# Mutating a minibinder against a PDZ domain

The target, a PDZ domain-containing protein from Deuterostomia: MDSFKVVLEGPAPWGFRLQGGKDFNVPLSISRLTPGGKAAQAGVSVGDWVLSIDGENAGGLTHIEAQNKIRACGERLSLGLSRAQPPQSKPQKLH

The starting design, an 89-residue minibinder: PKSLIEILEEFIDYEEEFDPFYRDLDQAVQFFRFLRKGKPSIKSSAYNFLKNMFKKHKNDPKFQKKKEIIKELAKEFLPDYDLSEILSQ

The predicted pose of the binder on its target:
């Protein structure tokens, strides 16, 4: 699992929506991006799993708790994210 | 064409981040989204959440505008639950 961090400069809005959370027994993930918004410009993608919010583990948060942590951020939001690796795009020889 | 879940999601004003109806509507959208994806383990929680949502927001004009869509989704995804309290509102 590849993890990475993005930092968004405030103020809100951050330009993304969440789905999932502990109350649904589904990992938190990015469900939507505002085109041209801060998250999109920082390289966030729909489907990214949210591992941490401002350095704090997000794995045990309900949906609303995660939204509250994001709302509590003032001038800067740090997201720890994870993304599935796409299949290799470089050419490979076939038999 | 937009699904009923997408219609509700687009109604949410995310700039009104402290509005308790929009926060509860977002939570309802999460329940319906995962029920649609086949997670029956959350049915009881969804049912209890919707009952509370209907009582809590009964006098909110925004809720009144969308309550029939929420009722249709409840009938679709919670057919084995007693919806009479929800549907009578």
């Amino acid at each position: 699992m590849d993890s990475f961090k993005v930092v968004l400069e405030g103020p809100a809005p951050w330009g993304f929506r969440l789905q999932g959370g502990k109350d649904f027994n589904v990992p938190l993930s990015i469900s939507r991006l505002t085109p041209g918004g801060k998250a999109a410009q920082a390289g966030v993608s729909v489907g990214d799993w949210v591992l941490s919010i401002d350095g704090e583990n997000a794995g045990g948060l309900t949906h609303i708790e995660a939204q509250n942590k994001i709302r509590a951020c003032g001038e800067r939001l740090s997201l720890g994210l994870s993304r599935a690796q796409p299949p290799q795009s470089k050419p490979q020889k076939l038999h | 064409p937009k699904s009923l879940i997408e219609i509700l999601e687009e109604f949410i004003d995310y700039e009104e981040e402290f509005d308790p109806f929009y926060r509860d509507l977002d939570q309802a959208v999460q329940f319906f989204r995962f029920l649609r994806k086949g997670k029956p383990s959350i049915k009881s929680s969804a049912y209890n959440f919707l009952k509370n949502m209907f009582k809590k927001h009964k006098n909110d004009p925004k809720f009144q505008k969308k309550k029939e869509i929420i009722k249709e989704l409840a009938k679709e995804f919670l057919p084995d639950y007693d919806l009479s309290e929800i549907l009578s509102q």

The site on the target includes strand residues Phe16 to Gln19 and Arg32, the neighboring loops, a short helical turn carrying Asp23 and Phe24, and a helix bearing His63, Ile64, Gln67 and Arg71. The binder faces it mainly with its second helix and the preceding loop. Every mutation is in the binder, and each mutant is built from and compared with the running best, initially the starting design.

All structures and binding outcomes here are computed, and none has been measured.

## The second helix and its surroundings

Is F34L predicted to help or hurt?

Prediction: It hurts. In the binder's second helix, Phe34 rests against target Gly20, Phe24 and Val26. The mutant cannot be placed reliably on the target. Leucine is also hydrophobic, but may lack the broad, flat face that covers this patch.

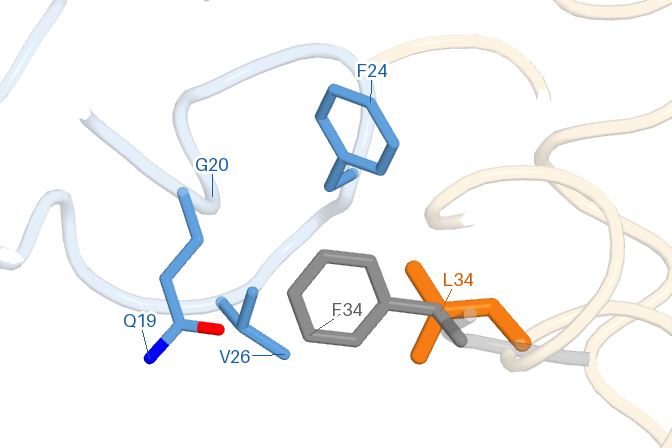
F34L beside target Gly20, Phe24 and Val26, with the old side chain gray, the new one orange and target residues blue. Throughout, dashed lines are the polar contacts of just the one model drawn; the discussion ignores those that don't recur across predictions.

Say whether Y14W, Q30Y and F34I together raise predicted binding.

Prediction: They don't; they lower it sharply. The binder's loop residue Tyr14 lies against target Arg17, while its Gln30, in the second helix, hydrogen-bonds to the backbone of target Gly20. With these and Phe34 replaced, the binding position is uncertain, and no single mutation can be blamed.

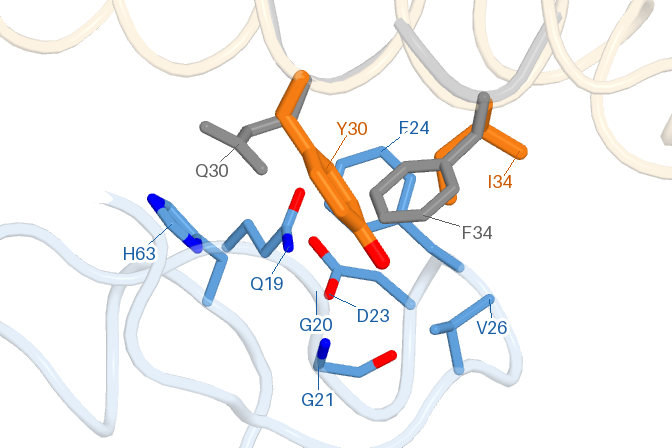
Q30Y and F34I near target Gln19, Gly20, Phe24 and Val26, overlaid on the earlier pose.

True or false: compared with the running best, Q30G changes predicted binding very little.

Prediction: False; binding deteriorates. Besides its hydrogen bond, binder Gln30 touches target Gln19, Phe24 and His63. Glycine has no side chain to do either job and tends to destabilize helices, which may be why no dependable pose emerges.

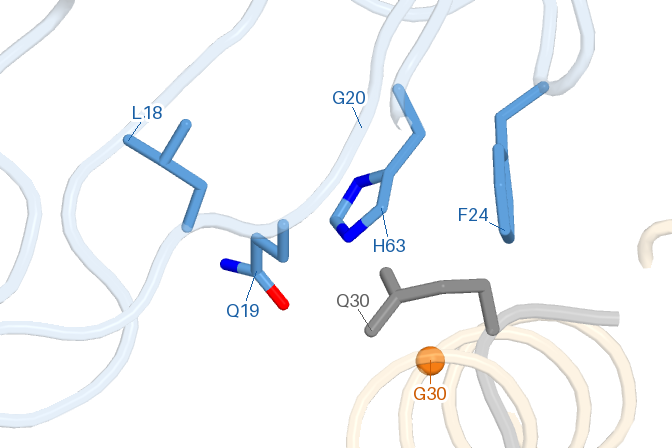
Q30G with target Gln19, Gly20, Phe24 and His63.

True or false: F31A makes the design a weaker binder in the model.

Prediction: False; its binding barely shifts. Phe31, in the binder's second helix, leans on target Phe24, which alanine only grazes. This ring appears dispensable, but removing it gains nothing, so the starting design stays.

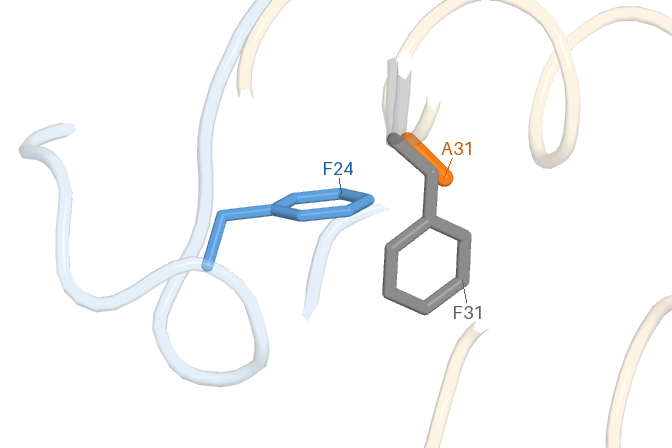
F31A next to target Phe24.

Could you say whether, after E9Q, E17N and Q30R, the binder is expected to attach better than before?

Prediction: No, it attaches far less well. In the binder, first-helix Glu9 just brushes target Arg17, and loop residue Glu17 contacts target Arg71, including through a backbone hydrogen bond. The mutant has no trustworthy pose. Removing acids and adding arginine may suit this arginine-bearing site poorly, though Gln30 is lost too.

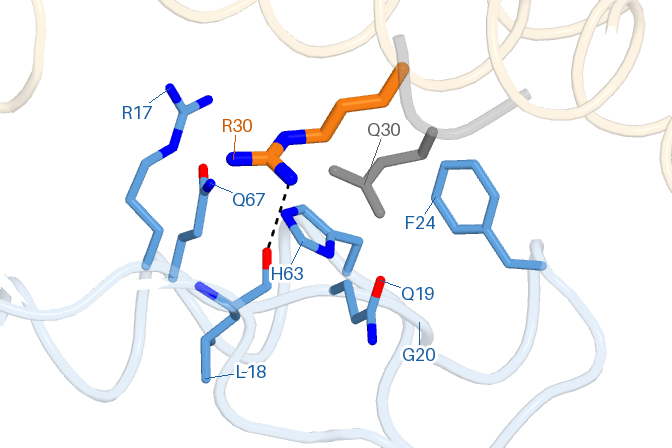
Q30R among target Arg17, Gln19, Gly20, Phe24 and His63.

In what direction, if any, would Q30I move predicted binding?

Prediction: Downward. Isoleucine restores the bulk that glycine lacks, but its side chain cannot hydrogen-bond to target Gly20, and the docking is again uncertain. Filling the space seems insufficient.

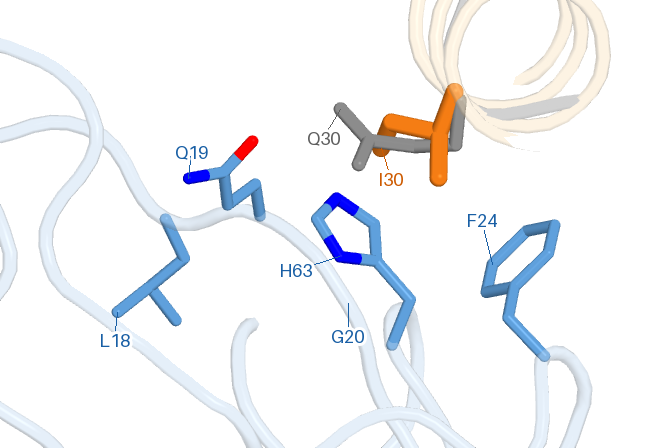
Q30I near target Gln19, Gly20, Phe24 and His63, overlaid on the earlier pose.

Does Q27F help or hurt in the model?

Prediction: It hurts. Gln27, in the binder's second helix, hydrogen-bonds to target Asp23 and nestles against target Phe24 and Ile64. The mutant yields no reliable complex. Those neighbors are hydrophobic, but a rigid ring may be too bulky to fit between them.

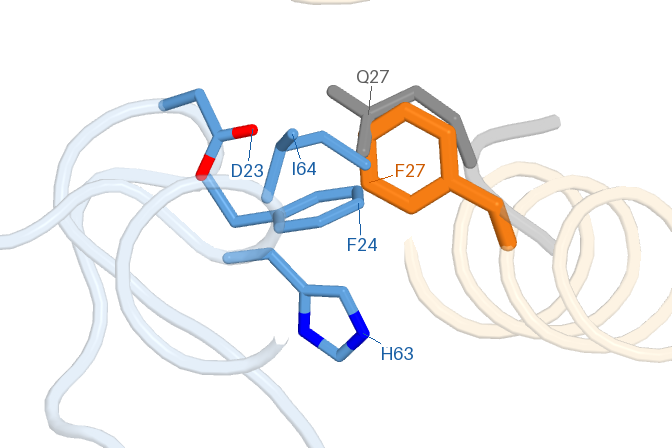
Q27F with target Asp23, Phe24, His63 and Ile64.

Say whether R23Q, F34I and K37V, all in the second helix, raise predicted binding.

Prediction: They don't; they lower it. Binder Arg23 hydrogen-bonds to target Asn68 but sits near the like-charged target Arg71, while binder Lys37 hardly reaches target Gln19. The mutant's placement is unresolved. Losing the ring at 34 could outweigh any relief of repulsion, but the effects cannot be separated.

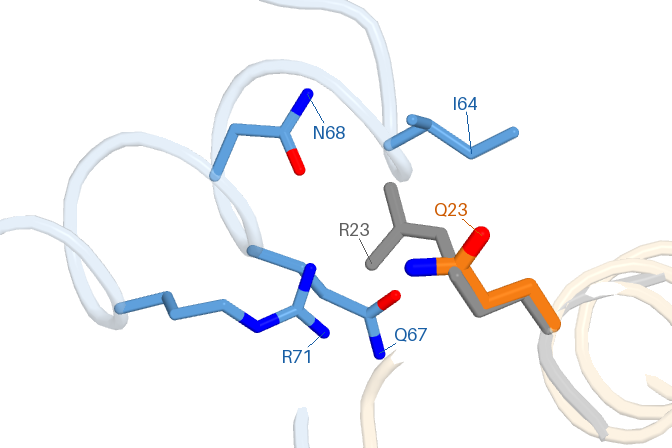
R23Q near target Gln67, Asn68 and Arg71, overlaid on the earlier pose.

True or false: F34Y changes predicted binding very little.

Prediction: True. Binder Tyr34 covers target Gly20, Phe24 and Val26 as phenylalanine does, although binder Gln27 slips off target Phe24. Set beside the leucine result, this suggests that the aromatic ring matters. The starting design remains the running best.

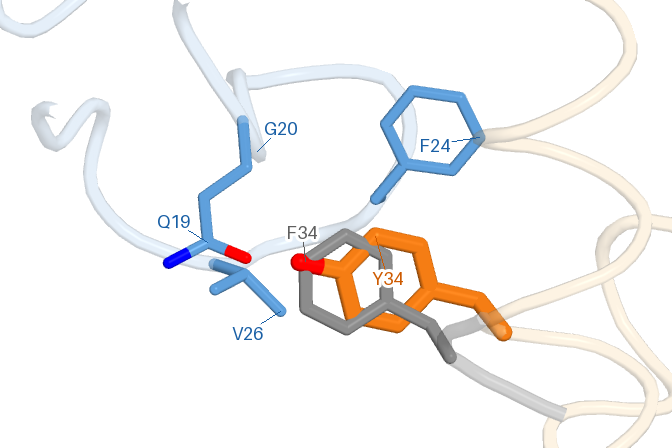
F34Y against target Gly20, Phe24 and Val26.

## Around the target's arginines and Phe24

True or false: P20D is predicted to weaken the binder.

Prediction: False, it becomes a stronger binder. Pro20, early in the binder's second helix, has no persistent target contact, whereas aspartate forms a salt bridge with target Arg71. Binder Phe18 gains a backbone hydrogen bond to that arginine, and binder Lys39 and Ser41 reach target Asn25, while binder Asp26 and Gln30 leave target His63. The charge pair plausibly helps reseat the binder. This mutant becomes the running best.

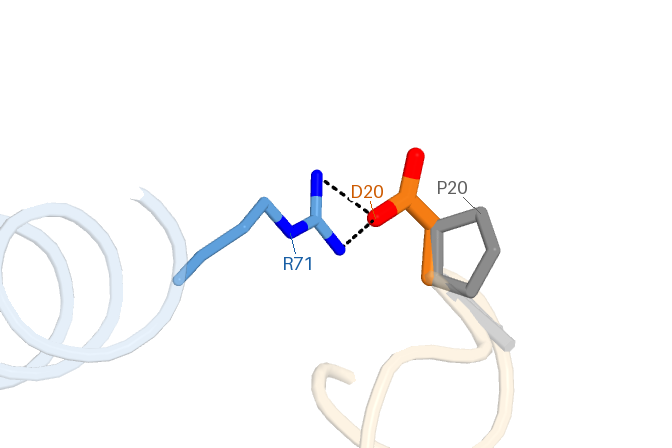
P20D beside target Arg71, with the old binder overlaid on the new pose.

With Asp20 in place, could you say whether Q30G is expected to make the binder attach better?

Prediction: No, it attaches much less well. Binder Gln30 now hydrogen-bonds to the backbones of target Leu18 and Gly20. Glycine loses these bonds and only skims target Gln19 and Phe24. A new backbone hydrogen bond between binder Asp13 and target Arg17 apparently cannot compensate.

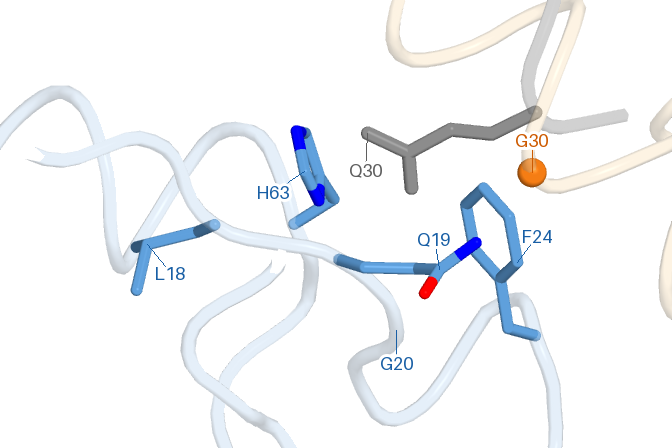
Q30G with target Leu18, Gln19, Gly20 and Phe24.

In what direction, if any, would R23N, D26E and Q27I move predicted binding?

Prediction: Upward. Binder Arg23, by now hydrogen-bonded to target Gln67, is still near target Arg71. Asparagine removes that like charge and hydrogen-bonds to target Arg17. Binder Asp26 scarcely meets Arg17, but the longer glutamate forms a salt bridge with it. Binder Ile27 gives up the bond to target Asp23 and keeps the packing on target Phe24, His63 and Ile64. Any of these could contribute, and all are carried forward in the new running best.

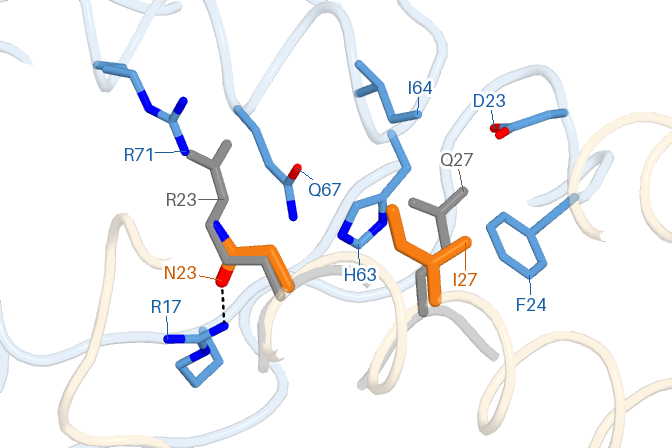
Q27I and R23N among target Arg17, Phe24, His63, Ile64, Gln67 and Arg71.

Is S41D expected to help or hurt?

Prediction: It helps. In the binder's third helix, both serine and aspartate hydrogen-bond to target Asn25, so the contacts do not explain the gain. A charged acceptor might make a firmer bond. Asp41 joins the running best.

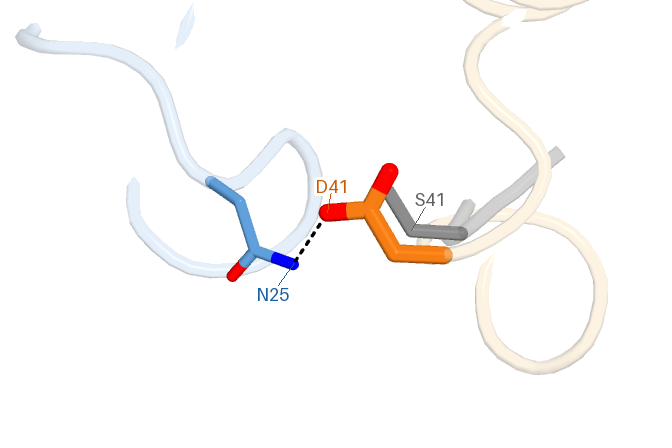
S41D next to target Asn25.

## The binder's loops and the adjoining helices

Say whether E17D raises predicted binding.

Prediction: It doesn't; it lowers it greatly. Binder Glu17 now lies against target Pro13 and hydrogen-bonds to the backbones of target Trp14 and Gly15. In PDZ domains this loop typically holds a peptide's terminal carboxylate, which glutamate may mimic. The shorter aspartate pairs with target Arg17 instead, and binder Phe18 loses its hold on target Ala12 and Arg71. Reach seems to matter, since the charge is unchanged.

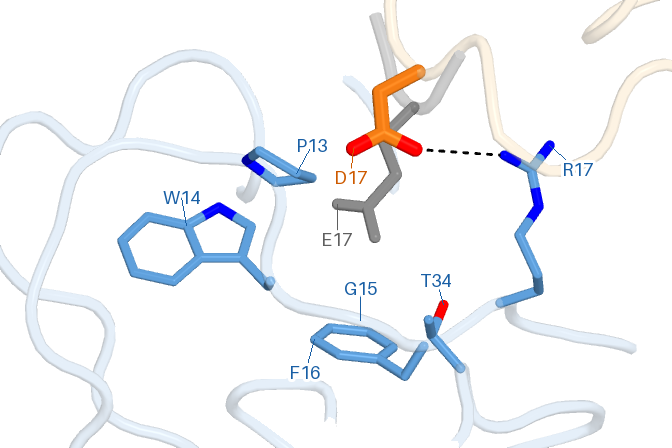
E17D near target Pro13, Trp14, Gly15 and Arg17.

True or false: F18E, I27S and K39N together change predicted binding very little.

Prediction: False; binding deteriorates badly. In the binder's loop, Glu18 gains a salt bridge with target Arg71 but gives up phenylalanine's packing and backbone bond. Binder Ser27 only brushes target Phe24 and His63, and binder Asn39 and Asp41 lose contact with target Asn25. Lost packing probably outweighs the new charge pair, though no mutation is isolated.

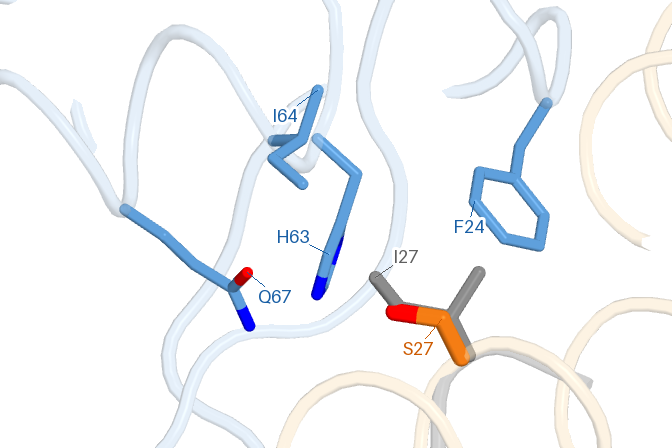
I27S with target Phe24, His63, Ile64 and Gln67.

True or false: on the current running best, F34Y weakens predicted binding.

Prediction: False; binding hardly moves. Either ring sits on target Phe24 and Val26, and small contact shifts elsewhere have little net effect. Binder Phe34 is retained.

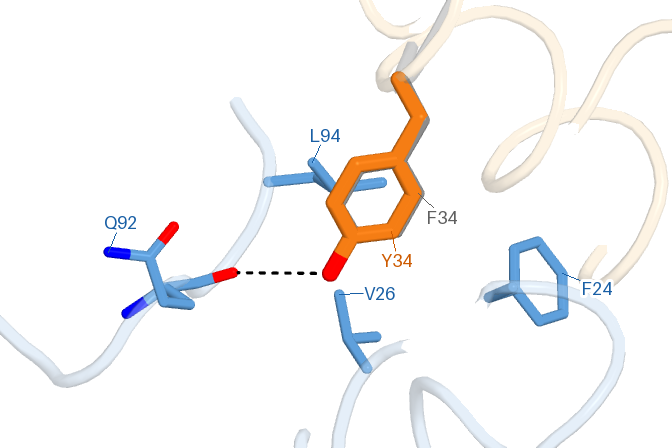
F34Y against target Phe24 and Val26.

Could you say whether, after Q30Y alone, the binder is expected to attach better?

Prediction: No, it attaches far less well. Binder Tyr30 presses on target Gln19, Phe24 and His63, but lacks glutamine's bonds to the target backbone. Binder Tyr14 also loses its backbone bond to target Arg17. As with isoleucine, bulk seems a poor substitute for a well-placed amide.

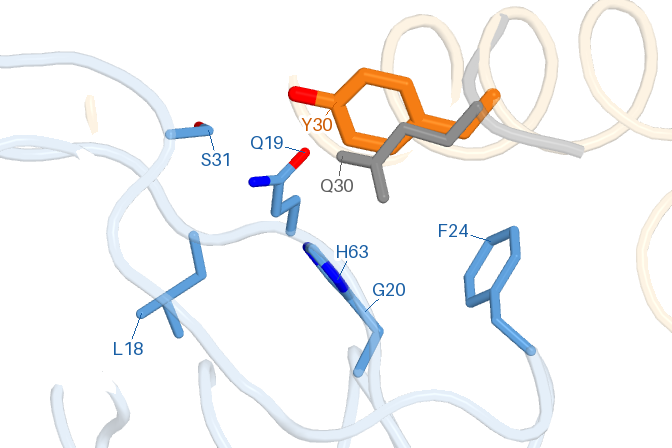
Q30Y among target Leu18, Gln19, Gly20, Phe24 and His63.

In what direction, if any, would Y14Q move predicted binding?

Prediction: Steeply downward. Binder Tyr14 lies against target Arg17 and Arg32, the sort of neighbors that suit an aromatic ring, and makes a backbone hydrogen bond to Arg17. Glutamine keeps no lasting contact. Binder Glu17 also leaves its target loop, despite a new salt bridge between binder Asp13 and target Arg32. The tyrosine may therefore steady the binder's whole loop.

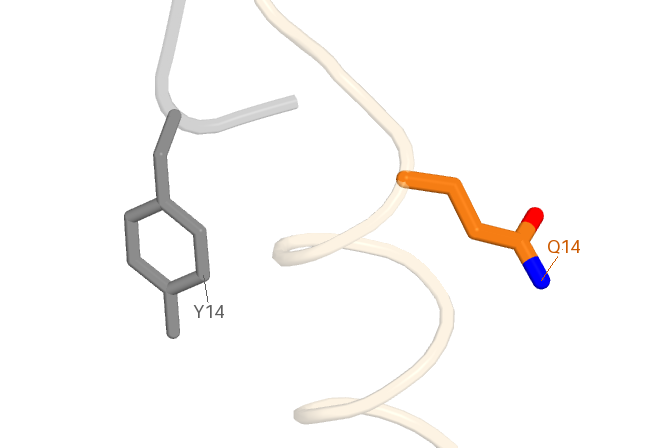
Y14Q, with the old binder overlaid on the new pose.

Are E17P, D20L and F49Y predicted to help or hurt?

Prediction: They hurt severely. Proline and leucine remove the binder carboxylates that engage the target's Trp14 loop and Arg71. Tyrosine adds a hydroxyl to Phe49, which meets target Ile64 from the binder's third helix. No credible pose results. The lost acids are likely causes, given the single mutants at 17 and 20, but the blame cannot be divided.

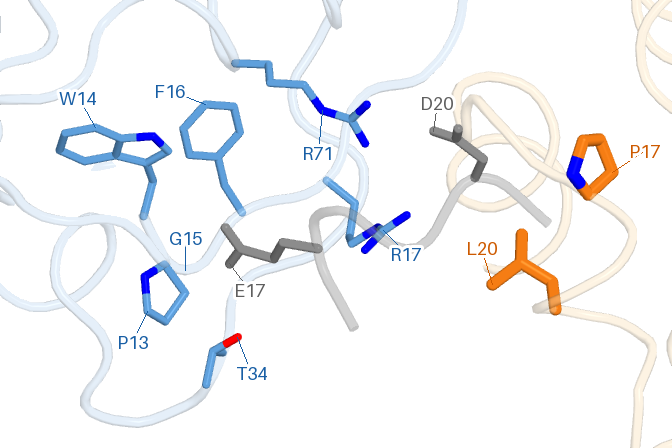
E17P and D20L near target Pro13, Trp14, Gly15 and Arg71, overlaid on the earlier pose.

## The whole interface

The best design overall carries P20D, R23N, D26E, Q27I and S41D. It is predicted to bind far better than the start, with a confidently modelled interface.

Its sequence: PKSLIEILEEFIDYEEEFDDFYNDLEIAVQFFRFLRKGKPDIKSSAYNFLKNMFKKHKNDPKFQKKKEIIKELAKEFLPDYDLSEILSQ

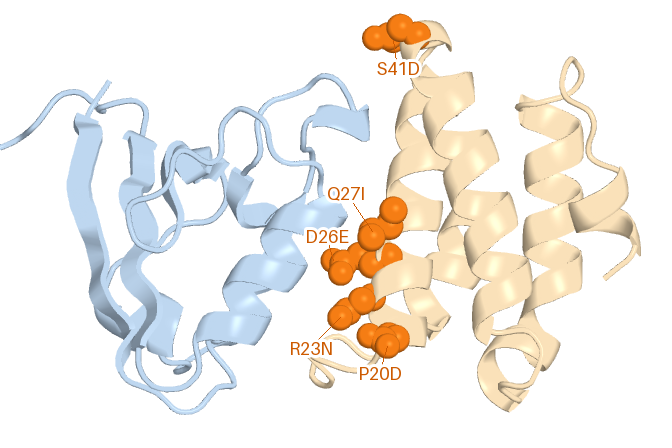
The final complex, with the target pale blue, the binder pale orange and side chains that differ from the start as orange spheres.

The predictions favor a binder whose polar groups reach the target's backbone: glutamate at 17 for target Trp14 and Gly15, and glutamine at 30 for target Leu18 and Gly20. They favor aspartate at 20 opposite target Arg71, aspartate at 41 beside target Asn25, and tyrosine at 14 against target Arg17 and Arg32. Around target Phe24, either phenylalanine or tyrosine serves at 34, while the ring at 31 looks optional in the starting design. Asn23, Glu26 and Ile27 in the binder are supported only as a group, and the case for keeping its Phe18 rests on contacts and a combined mutant.

The predictions argue against shortening the binder's Glu17, replacing its Gln30, stripping the ring from 14 or 34, or putting phenylalanine at 27. They also caution against adding a salt bridge at the cost of established packing or backbone hydrogen bonds.